Designing a minibinder for ribosomal protein uS5

The target is small ribosomal subunit protein uS5 from the Terrabacteria group.

Target sequence: MPRKRIDSNQLENLTERVVQINRVAKVHAGGRHFSFSSVVVVGDGQGHVGVGLGHASEVPESIRKGAEDAKKNMIEVPIHNGTIPHEITVKYGASKVLLKPAAPGTGVVAGASVRAVMEAAGIRDVLTKSLGSNNPVNLTRAALKGLSLMRSREQIMAQRRRVSTSNQKSGNNGSSAVNNGQSTEAQNGQ

Starting binder sequence: GWEPLIQEGNRGVIMYPDEPRNRYIIAVFRIERDEDGEPYPKILFAIVRKDPPTEEEARELLRQ

The predicted pose of the binder on its target:
């Protein structure tokens, strides 16, 4: 099932945190002018988070544009008891990030960039490790990518059922299992 | 304007009013030099709030 687009206008209590602001020089005949590029994390603390990039001649406008960009690309994170469902390692650029579930009370063990994403999503307990470049933009995007690839407990159980079915010998008419088994429940909502 | 709320050495906290959205951007900066050697405030991170920070809140941000 394709990932549903999240309508950020229906989310409540969105917060914004700026992970990085860069000053960018523009050169013209009269000298240099500066603009700003901002990396912004937006989340509702209830399982929805996004990361965006904004560019403008002034810092506040670059942040506004970054937040709007983040809102257009929000994901839903399957959070269970304040933590993530399983561990994952993910790369983005030269950055590589490990995210691990943690017990209640652990807190968010992360550097600033990854912490911004975890907290904006509403994760209370998680262990993280940077295994590559500590570039703040790439770490932020890696964390978001890792969360976007999380499978819920329901998805994990559905995956295990598919593996079990494919291993059964009765399925040597295995193409026919595709015809019947999952269409009744998965397609009731169509 | 460039009026820091607080500055300790080459680090400080500055507030940007975002009047159209009735909010404030509270940024931690460090003074760095560009390619021409000119000082400028490099923003390390920022938070967005509806109210200005108290002096103690600004000091706490600076310690991060």
């Amino acid at each position: 099932m394709p990932r549903k687009r999240i309508d950020s206008n229906q989310l409540e209590n969105l917060t914004e945190r700026v992970v990085q602001i860069n000053r960018v020089a523009k050169v013209h005949a009269g000298g240099r002018h500066f603009s700003f590029s901002s990396v912004v994390v937006v989340g509702d603390g209830q399982g929805h988070v996004g990361v965006g990039l904004g560019h403008a001649s002034e810092v506040p406008e670059s942040i506004r544009k970054g937040a709007e960009d983040a809102k257009k690309n929000m994901i839903e994170v399957p959070i269970h008891n304040g933590t993530i469902p399983h561990e994952i390692t993910v790369k983005y650029g030269a950055s590589k990030v490990l995210l691990k579930p943690a017990a209640p009370g652990t807190g968010v063990v992360a550097g600033a960039s990854v912490r911004a994403v975890m907290e904006a999503a509403g994760i209370r307990d998680v262990l993280t490790k940077s295994l590559g470049s500590n570039n703040p933009v790439n770490l932020t995007r890696a964390a978001l990518k890792g969360l976007s690839l999380m499978r819920s407990r329901e998805q994990i159980m559905a995956q295990r059922r598919r593996v079990s079915t494919s291993n059964q010998k009765s399925g040597n008419n295995g193409s026919s299992a595709v015809n019947n088994g999952q269409s009744t429940e998965a397609q009731n909502g169509q | 304007g460039w009026e820091p709320l607080i500055q300790e050495g080459n680090r400080g906290v500055i507030m940007y009013p975002d009047e159209p959205r009735n909010r404030y951007i509270i940024a931690v900066f460090r003074i760095e030099r560009d390619e021409d050697g000119e000082p400028y405030p490099k923003i390390l991170f920022a938070i967005v709030r509806k109210d200005p920070p108290t002096e103690e809140e600004a000091r706490e941000l600076l310690r991060q």

Every structure and binding outcome described here is a computer prediction, and none is a measurement.

1. Problem: Does the Asp34Leu, Val48Glu variant hold on to the target more tightly? Solution: Seemingly not; its predicted grip loosens drastically. The binder's Asp34, on its third strand, grazes target Arg23, while its Val48, on the fourth, rests against target Glu16. The variant has no reliable placement on the target. Removing an acid near an arginine and adding one beside a glutamate could both hurt, and this candidate cannot separate them. The starting design remains the running best.

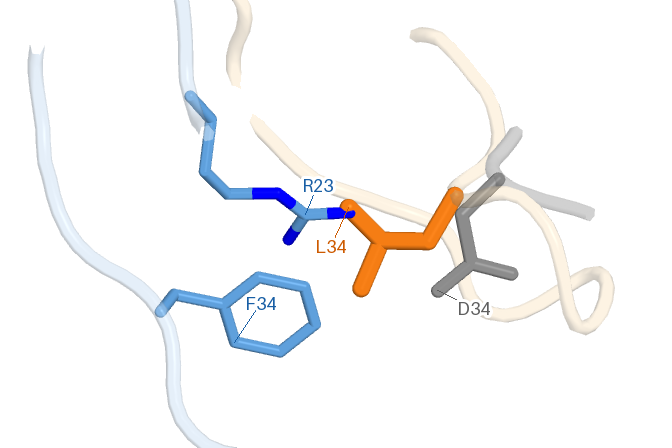
Asp34Leu laid onto the earlier pose near target Arg23 and Phe34, with the old side chain gray, the new one orange and target residues blue. The close-ups each come from a single predicted structure, whose polar contacts are dashed; the discussion ignores those that don't recur across predictions.

2. Problem: Does binding get worse or better with Ala46Trp? Solution: Much worse, most likely. Ala46, on the binder's fourth strand, nestles against target Val18, and their backbones share a hydrogen bond. With tryptophan, the prediction settles on no convincing complex. Paired backbones lie close together, so the large ring probably lacks room.

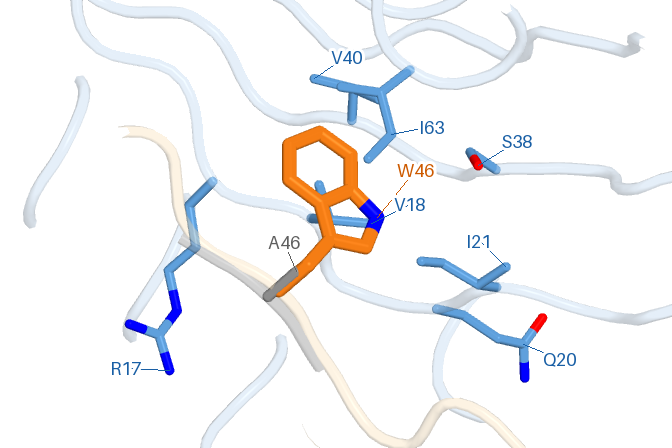
Ala46Trp laid onto the earlier pose, among target residues including Val18, Ile21 and Ile63.

3. Problem: Does Arg21Glu strengthen binding to the target? Solution: Yes, predicted binding strengthens. The binder's Arg21, in a loop, forms a salt bridge with target Glu61 but also presses against the like-charged target Arg64. Glutamate gives up that bridge and keeps touching Arg64, which now forms a salt bridge with binder Asp18. Relieving the repulsion seems to be worth more than the lost pairing. This candidate becomes the running best.

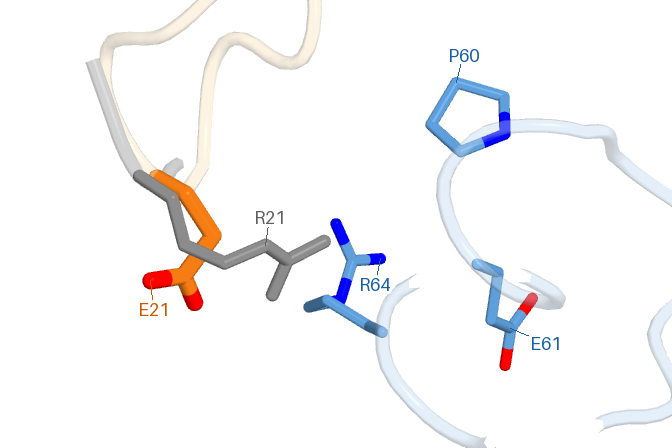
Arg21Glu with target Pro60, Glu61 and Arg64.

4. Problem: Is binding preserved, improved or reduced following Ala46Ile? Solution: Sharply reduced, the prediction says. Alanine's close fit and backbone hydrogen bond with target Val18 give way to an uncertain binding position. Isoleucine might seem a natural partner for valine, but even this smaller hydrophobic replacement is apparently too bulky.

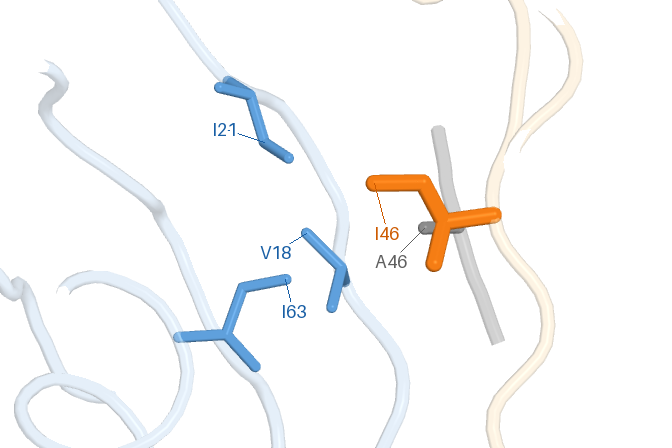
Ala46Ile with target Val18, Ile21 and Ile63.

5. Problem: Where does Ile43Thr, Ala46Lys, Val48Ile belong: stronger binder, weaker binder or no change? Solution: A far weaker binder, as modelled. These three positions on the binder's fourth strand originally meet target Ile21, Val18 and Glu16, respectively, and the variant cannot be placed with confidence. Lysine at 46 is a natural suspect given the earlier substitutions there, though threonine also strips hydrophobic surface from 43.

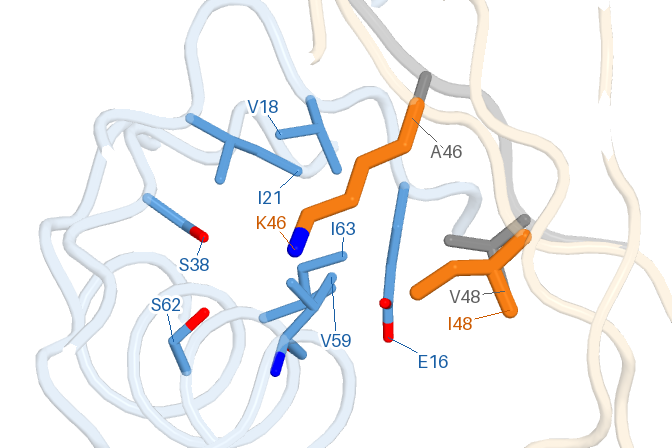
Ala46Lys and Val48Ile laid onto the earlier pose, near target residues including Glu16, Val18 and Ile21.

6. Problem: Does the Asp18Glu variant grip the target more tightly? Solution: Seemingly not; it is predicted to hold far more loosely. Asp18, on the binder's second strand, lies against target Pro60 and forms a salt bridge with target Arg64. Glutamate keeps the charge, yet no dependable complex emerges. Its extra carbon may put the acid out of position.

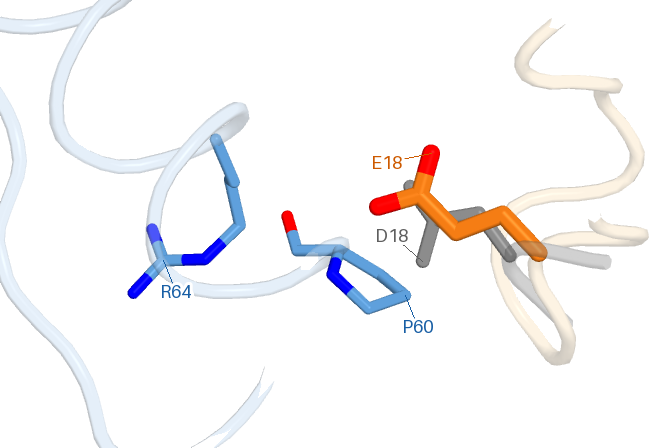
Asp18Glu with target Pro60 and Arg64.

7. Problem: Is binding worse or better with Arg23Lys, Glu35Ala and Phe45Met? Solution: Worse, most likely. In the binder, third-strand Arg23 forms a salt bridge with target Glu16, loop residue Glu35 has no lasting contact in the running best, and fourth-strand Phe45 leans on target Arg17. The variant's placement is unreliable. Lysine may be a poor stand-in for arginine's broad charged tip, but the blame cannot be pinned on one substitution.

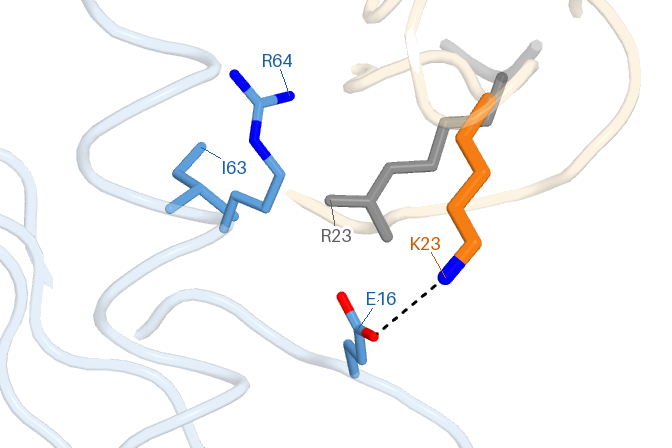
Arg23Lys with target Glu16, Ile63 and Arg64.

8. Problem: Does Tyr40Glu strengthen binding? Solution: No, predicted binding gets weaker. Tyr40, on the binder's fourth strand, lies against target Arg23. Glutamate forms a salt bridge with that arginine instead, but binder Asp34 loses its own bridge to it, and binder Asp36 loses its bridge to target Arg32. The new acid appears to compete with its neighbors while giving up the ring's contact surface.

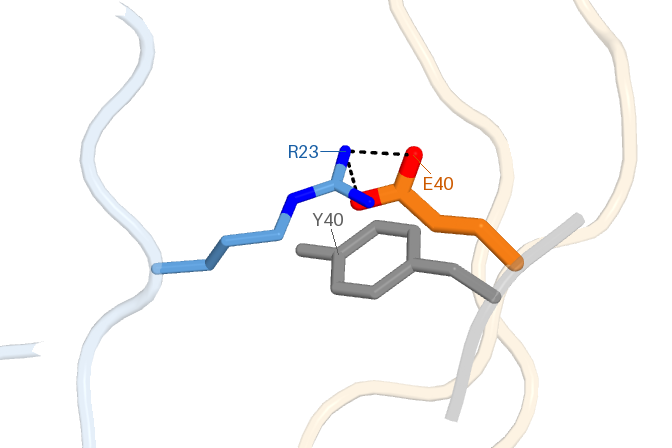
Tyr40Glu with target Arg23.

9. Problem: Is binding preserved, improved or reduced following Ala46Arg? Solution: It is predicted to be greatly reduced. Where alanine sits snugly on target Val18, arginine leaves the binder without a well-defined position. Aromatic, aliphatic and charged replacements have now fared alike, which points to size as the shared difficulty.

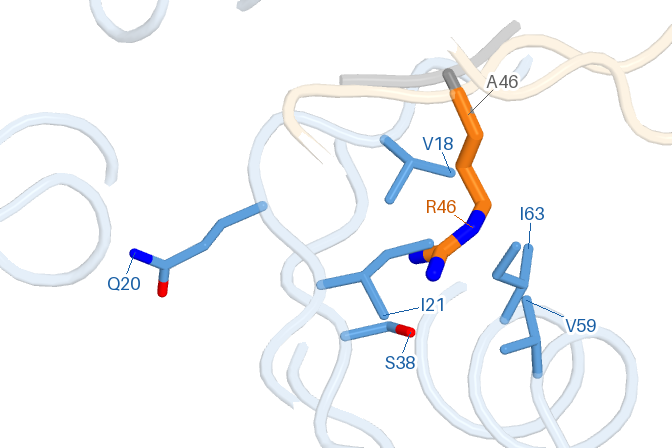
Ala46Arg laid onto the earlier pose, among target residues including Val18, Ile21, Val59 and Ile63.

10. Problem: Which bin suits Glu35Arg with Ile47Val: stronger binder, weaker binder or no change? Solution: Essentially no change in predicted binding. Binder loop position 35 goes from no stable contact to brushing target Arg32, and fourth-strand position 47 only skims target Glu16 with either side chain. Both seem peripheral enough to tolerate these changes, even a charge reversal. The running best still carries only Arg21Glu.

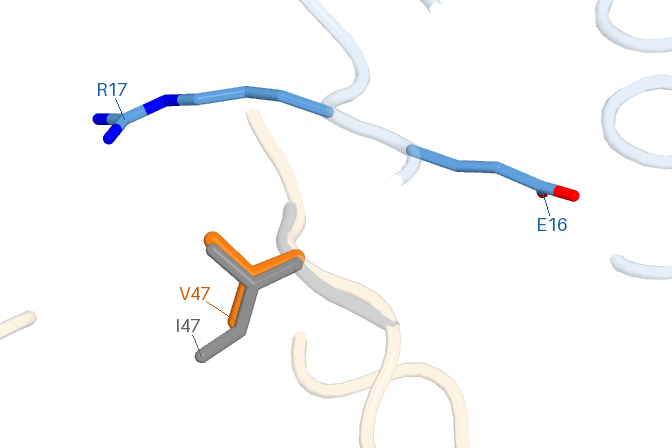
Ile47Val with target Glu16 and Arg17.

11. Problem: Does the Ile25Lys variant hold on more tightly? Solution: Seemingly not; its modelled grip is far looser. Ile25, on the binder's third strand, fits against Pro60 and Ile63 of the target's helix. With lysine, no trustworthy arrangement appears, plausibly because burying a charge on this hydrophobic patch is costly.

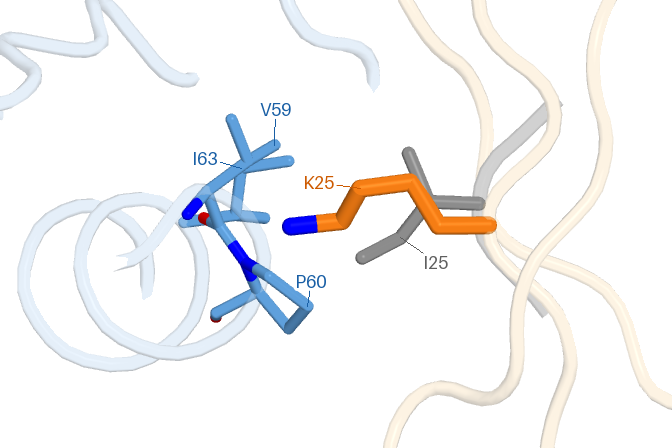
Ile25Lys laid onto the earlier pose, beside target Val59, Pro60 and Ile63.

12. Problem: Does binding get worse or better with Pro4Lys? Solution: Better, most likely. Neither residue at this position on the binder's first strand keeps contact with the target, so the effect looks indirect. Binder Trp2 and Ile43 gain contact with target Val59, and binder Val48 gains a backbone hydrogen bond to target Glu16. Meanwhile, binder Tyr16 leaves target Val59 and binder Asp18 leaves target Pro60. Proline disrupts regular strands, so replacing it may let the sheet settle differently. Pro4Lys joins the running best.

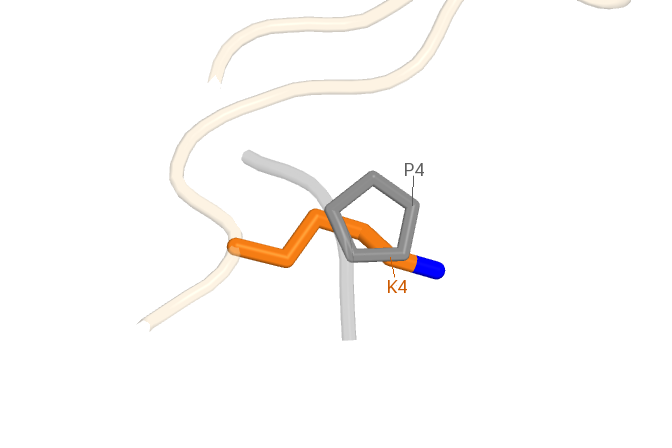
Pro4Lys, with no target residue close enough to be drawn.

13. Problem: Does Glu21Arg strengthen binding? Solution: No, binding is computed to weaken. Restoring arginine to this binder loop recovers the salt bridge with target Glu61, but also puts a positive charge back beside target Arg64. Binder Ile43 loses target Val59 as well. Again the repulsion appears to outweigh the bridge.

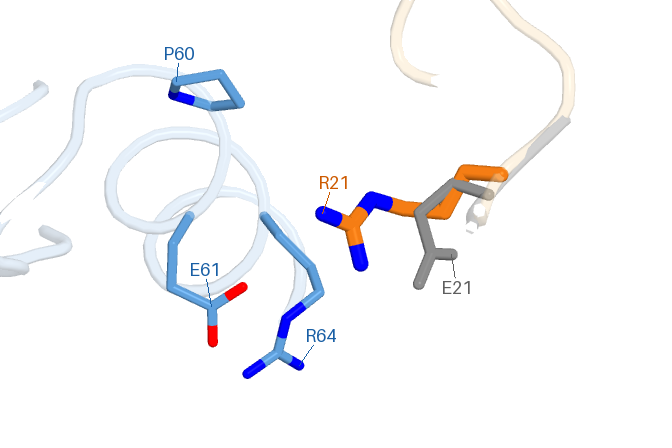
Glu21Arg with target Pro60, Glu61 and Arg64.

14. Problem: Is binding preserved, improved or reduced following Ile43Gln and Phe45His? Solution: Reduced, in the prediction. On the binder's fourth strand, Gln43 keeps isoleucine's contact with target Ile21 but loses target Val59. His45 just grazes target Val18 and Val19, whereas phenylalanine rests on target Arg17. Binder Tyr16 and Asp18 gain contacts on the target's helix, but Trp2 loses target Val59, and the hydrogen bonds from binder Val48 and Gln64 disappear. A polar side chain may suit the hydrophobic surroundings of 43 poorly, though neither substitution is tested alone.

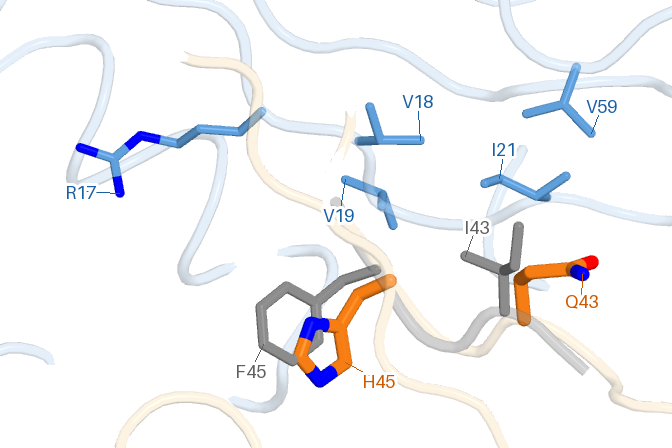
Ile43Gln and Phe45His with target Arg17, Val18, Val19, Ile21 and Val59.

15. Problem: Is the Tyr16Val, Phe45Tyr variant a stronger binder, a weaker binder or unchanged? Solution: A weaker binder, by prediction. Tyr16, on the binder's second strand, sits against target Pro60, which valine scarcely reaches. The ring at binder position 45 moves from target Arg17 to Val19. Binder Asp18 regains target Pro60, while Ile43 loses target Val59. Less coverage of the helix is a plausible cause, but the change at 45 may contribute.

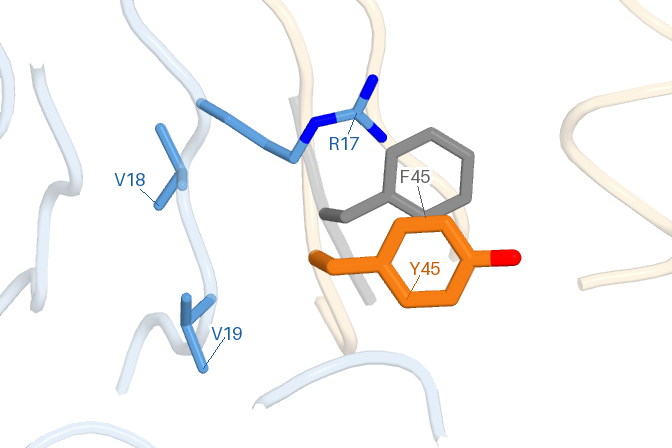
Phe45Tyr with target Arg17, Val18 and Val19.

16. Problem: Does the Asp36Glu, Ala58Val variant hold the target more tightly? Solution: Seemingly yes; its predicted grip tightens. Binder loop position 36 forms a salt bridge with target Arg32 as either acid, and position 58, in the binder's helix, stays off the target. The contacts do not explain the gain or show which substitution supplies it. Both enter the running best.

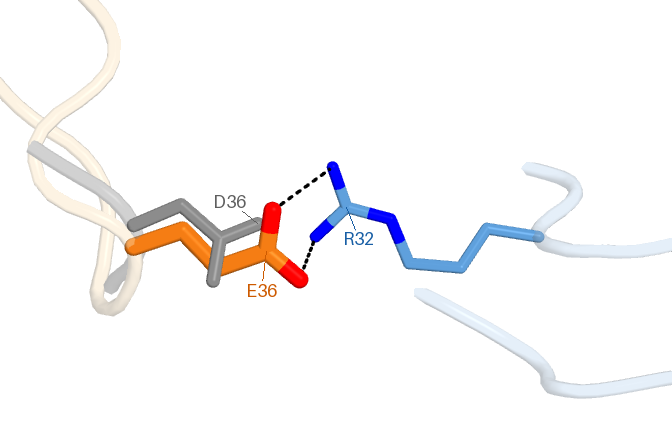
Asp36Glu with target Arg32.

17. Problem: On this background, is binding worse or better with Glu21Arg? Solution: Much worse, most likely. The binder's loop arginine touches and pairs with target Glu61, but once more crowds the positive target Arg64. Binder Trp2 loses target Pro60, and Ile43 loses target Val59. Arginine has now trailed glutamate on three backgrounds, supporting the idea that the neighboring positive charge matters most.

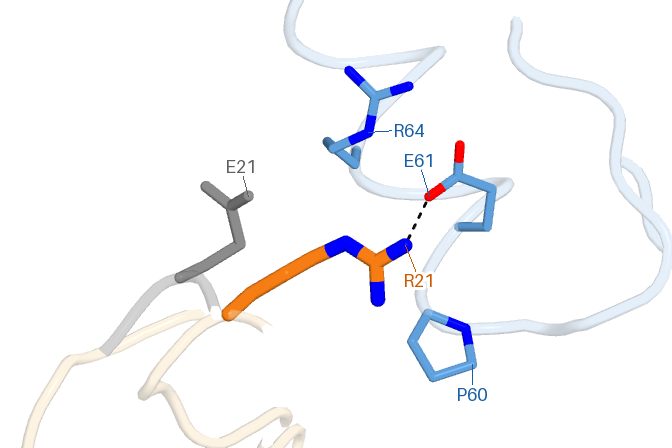
Glu21Arg with target Pro60, Glu61 and Arg64.

18. Problem: Do Tyr16Trp, Phe45Lys and Val48Ile together strengthen binding? Solution: Yes, modelled binding strengthens. Binder Trp16 spans target Val59 and Pro60, where tyrosine reaches only Pro60. Binder Ile48 adds target Val18 to valine's contact with Glu16, while Lys45 gives up phenylalanine's contact with target Arg17. The binder also shifts: its Asp18 settles against target Pro60 and Arg64, and its Pro20 against Arg64, as Trp2 and Ile43 leave the target's helix. Broader hydrophobic coverage at 16 and 48 may help, but no substitution can be credited alone. All three are kept.

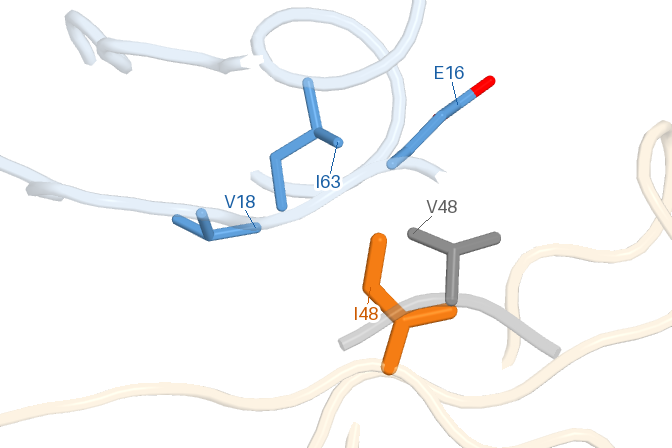
Val48Ile with target Glu16, Val18 and Ile63.

That candidate is the best overall, carrying Pro4Lys, Tyr16Trp, Arg21Glu, Asp36Glu, Phe45Lys, Val48Ile and Ala58Val. It is predicted to bind far better than the starting design, with a confidently modelled interface.

Final binder sequence: GWEKLIQEGNRGVIMWPDEPENRYIIAVFRIERDEEGEPYPKILKAIIRKDPPTEEEVRELLRQ

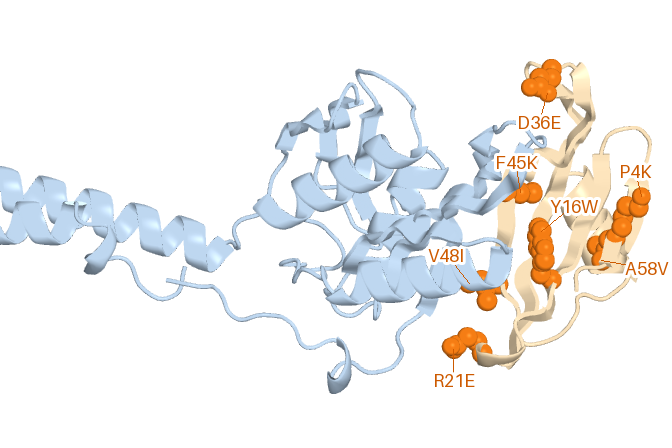
The whole final complex, with the target pale blue, the binder pale orange and side chains that differ from the start as orange spheres.

So what does this target want? The predictions favor hydrophobic coverage of its helix, with a large aromatic at binder position 16 over target Val59 and Pro60, and isoleucine at 25 against target Pro60 and Ile63. Along the target's strand, they favor a small alanine at binder position 46 against Val18, flanked by Ile43 on target Ile21 and Ile48 on target Glu16 and Val18.

Around that core, they favor carefully placed charges. Target Arg64 suits the short acid Asp18 and a glutamate at binder position 21. Target Glu16 pairs with binder Arg23. Target Arg23 and Arg32 are met by the binder's acids at 34 and 36, with the ring of binder Tyr40 against target Arg23. Away from the interface, lysine is preferred to proline at binder position 4.

The binder substitutions that the predictions most clearly disfavor are larger side chains at 46, lysine at 25, arginine at 21, and glutamate at 18 or 40. The results at 21 and 40 share a lesson: a new salt bridge can accompany weaker predicted binding, so weigh it against the neighboring charges and the contacts it displaces.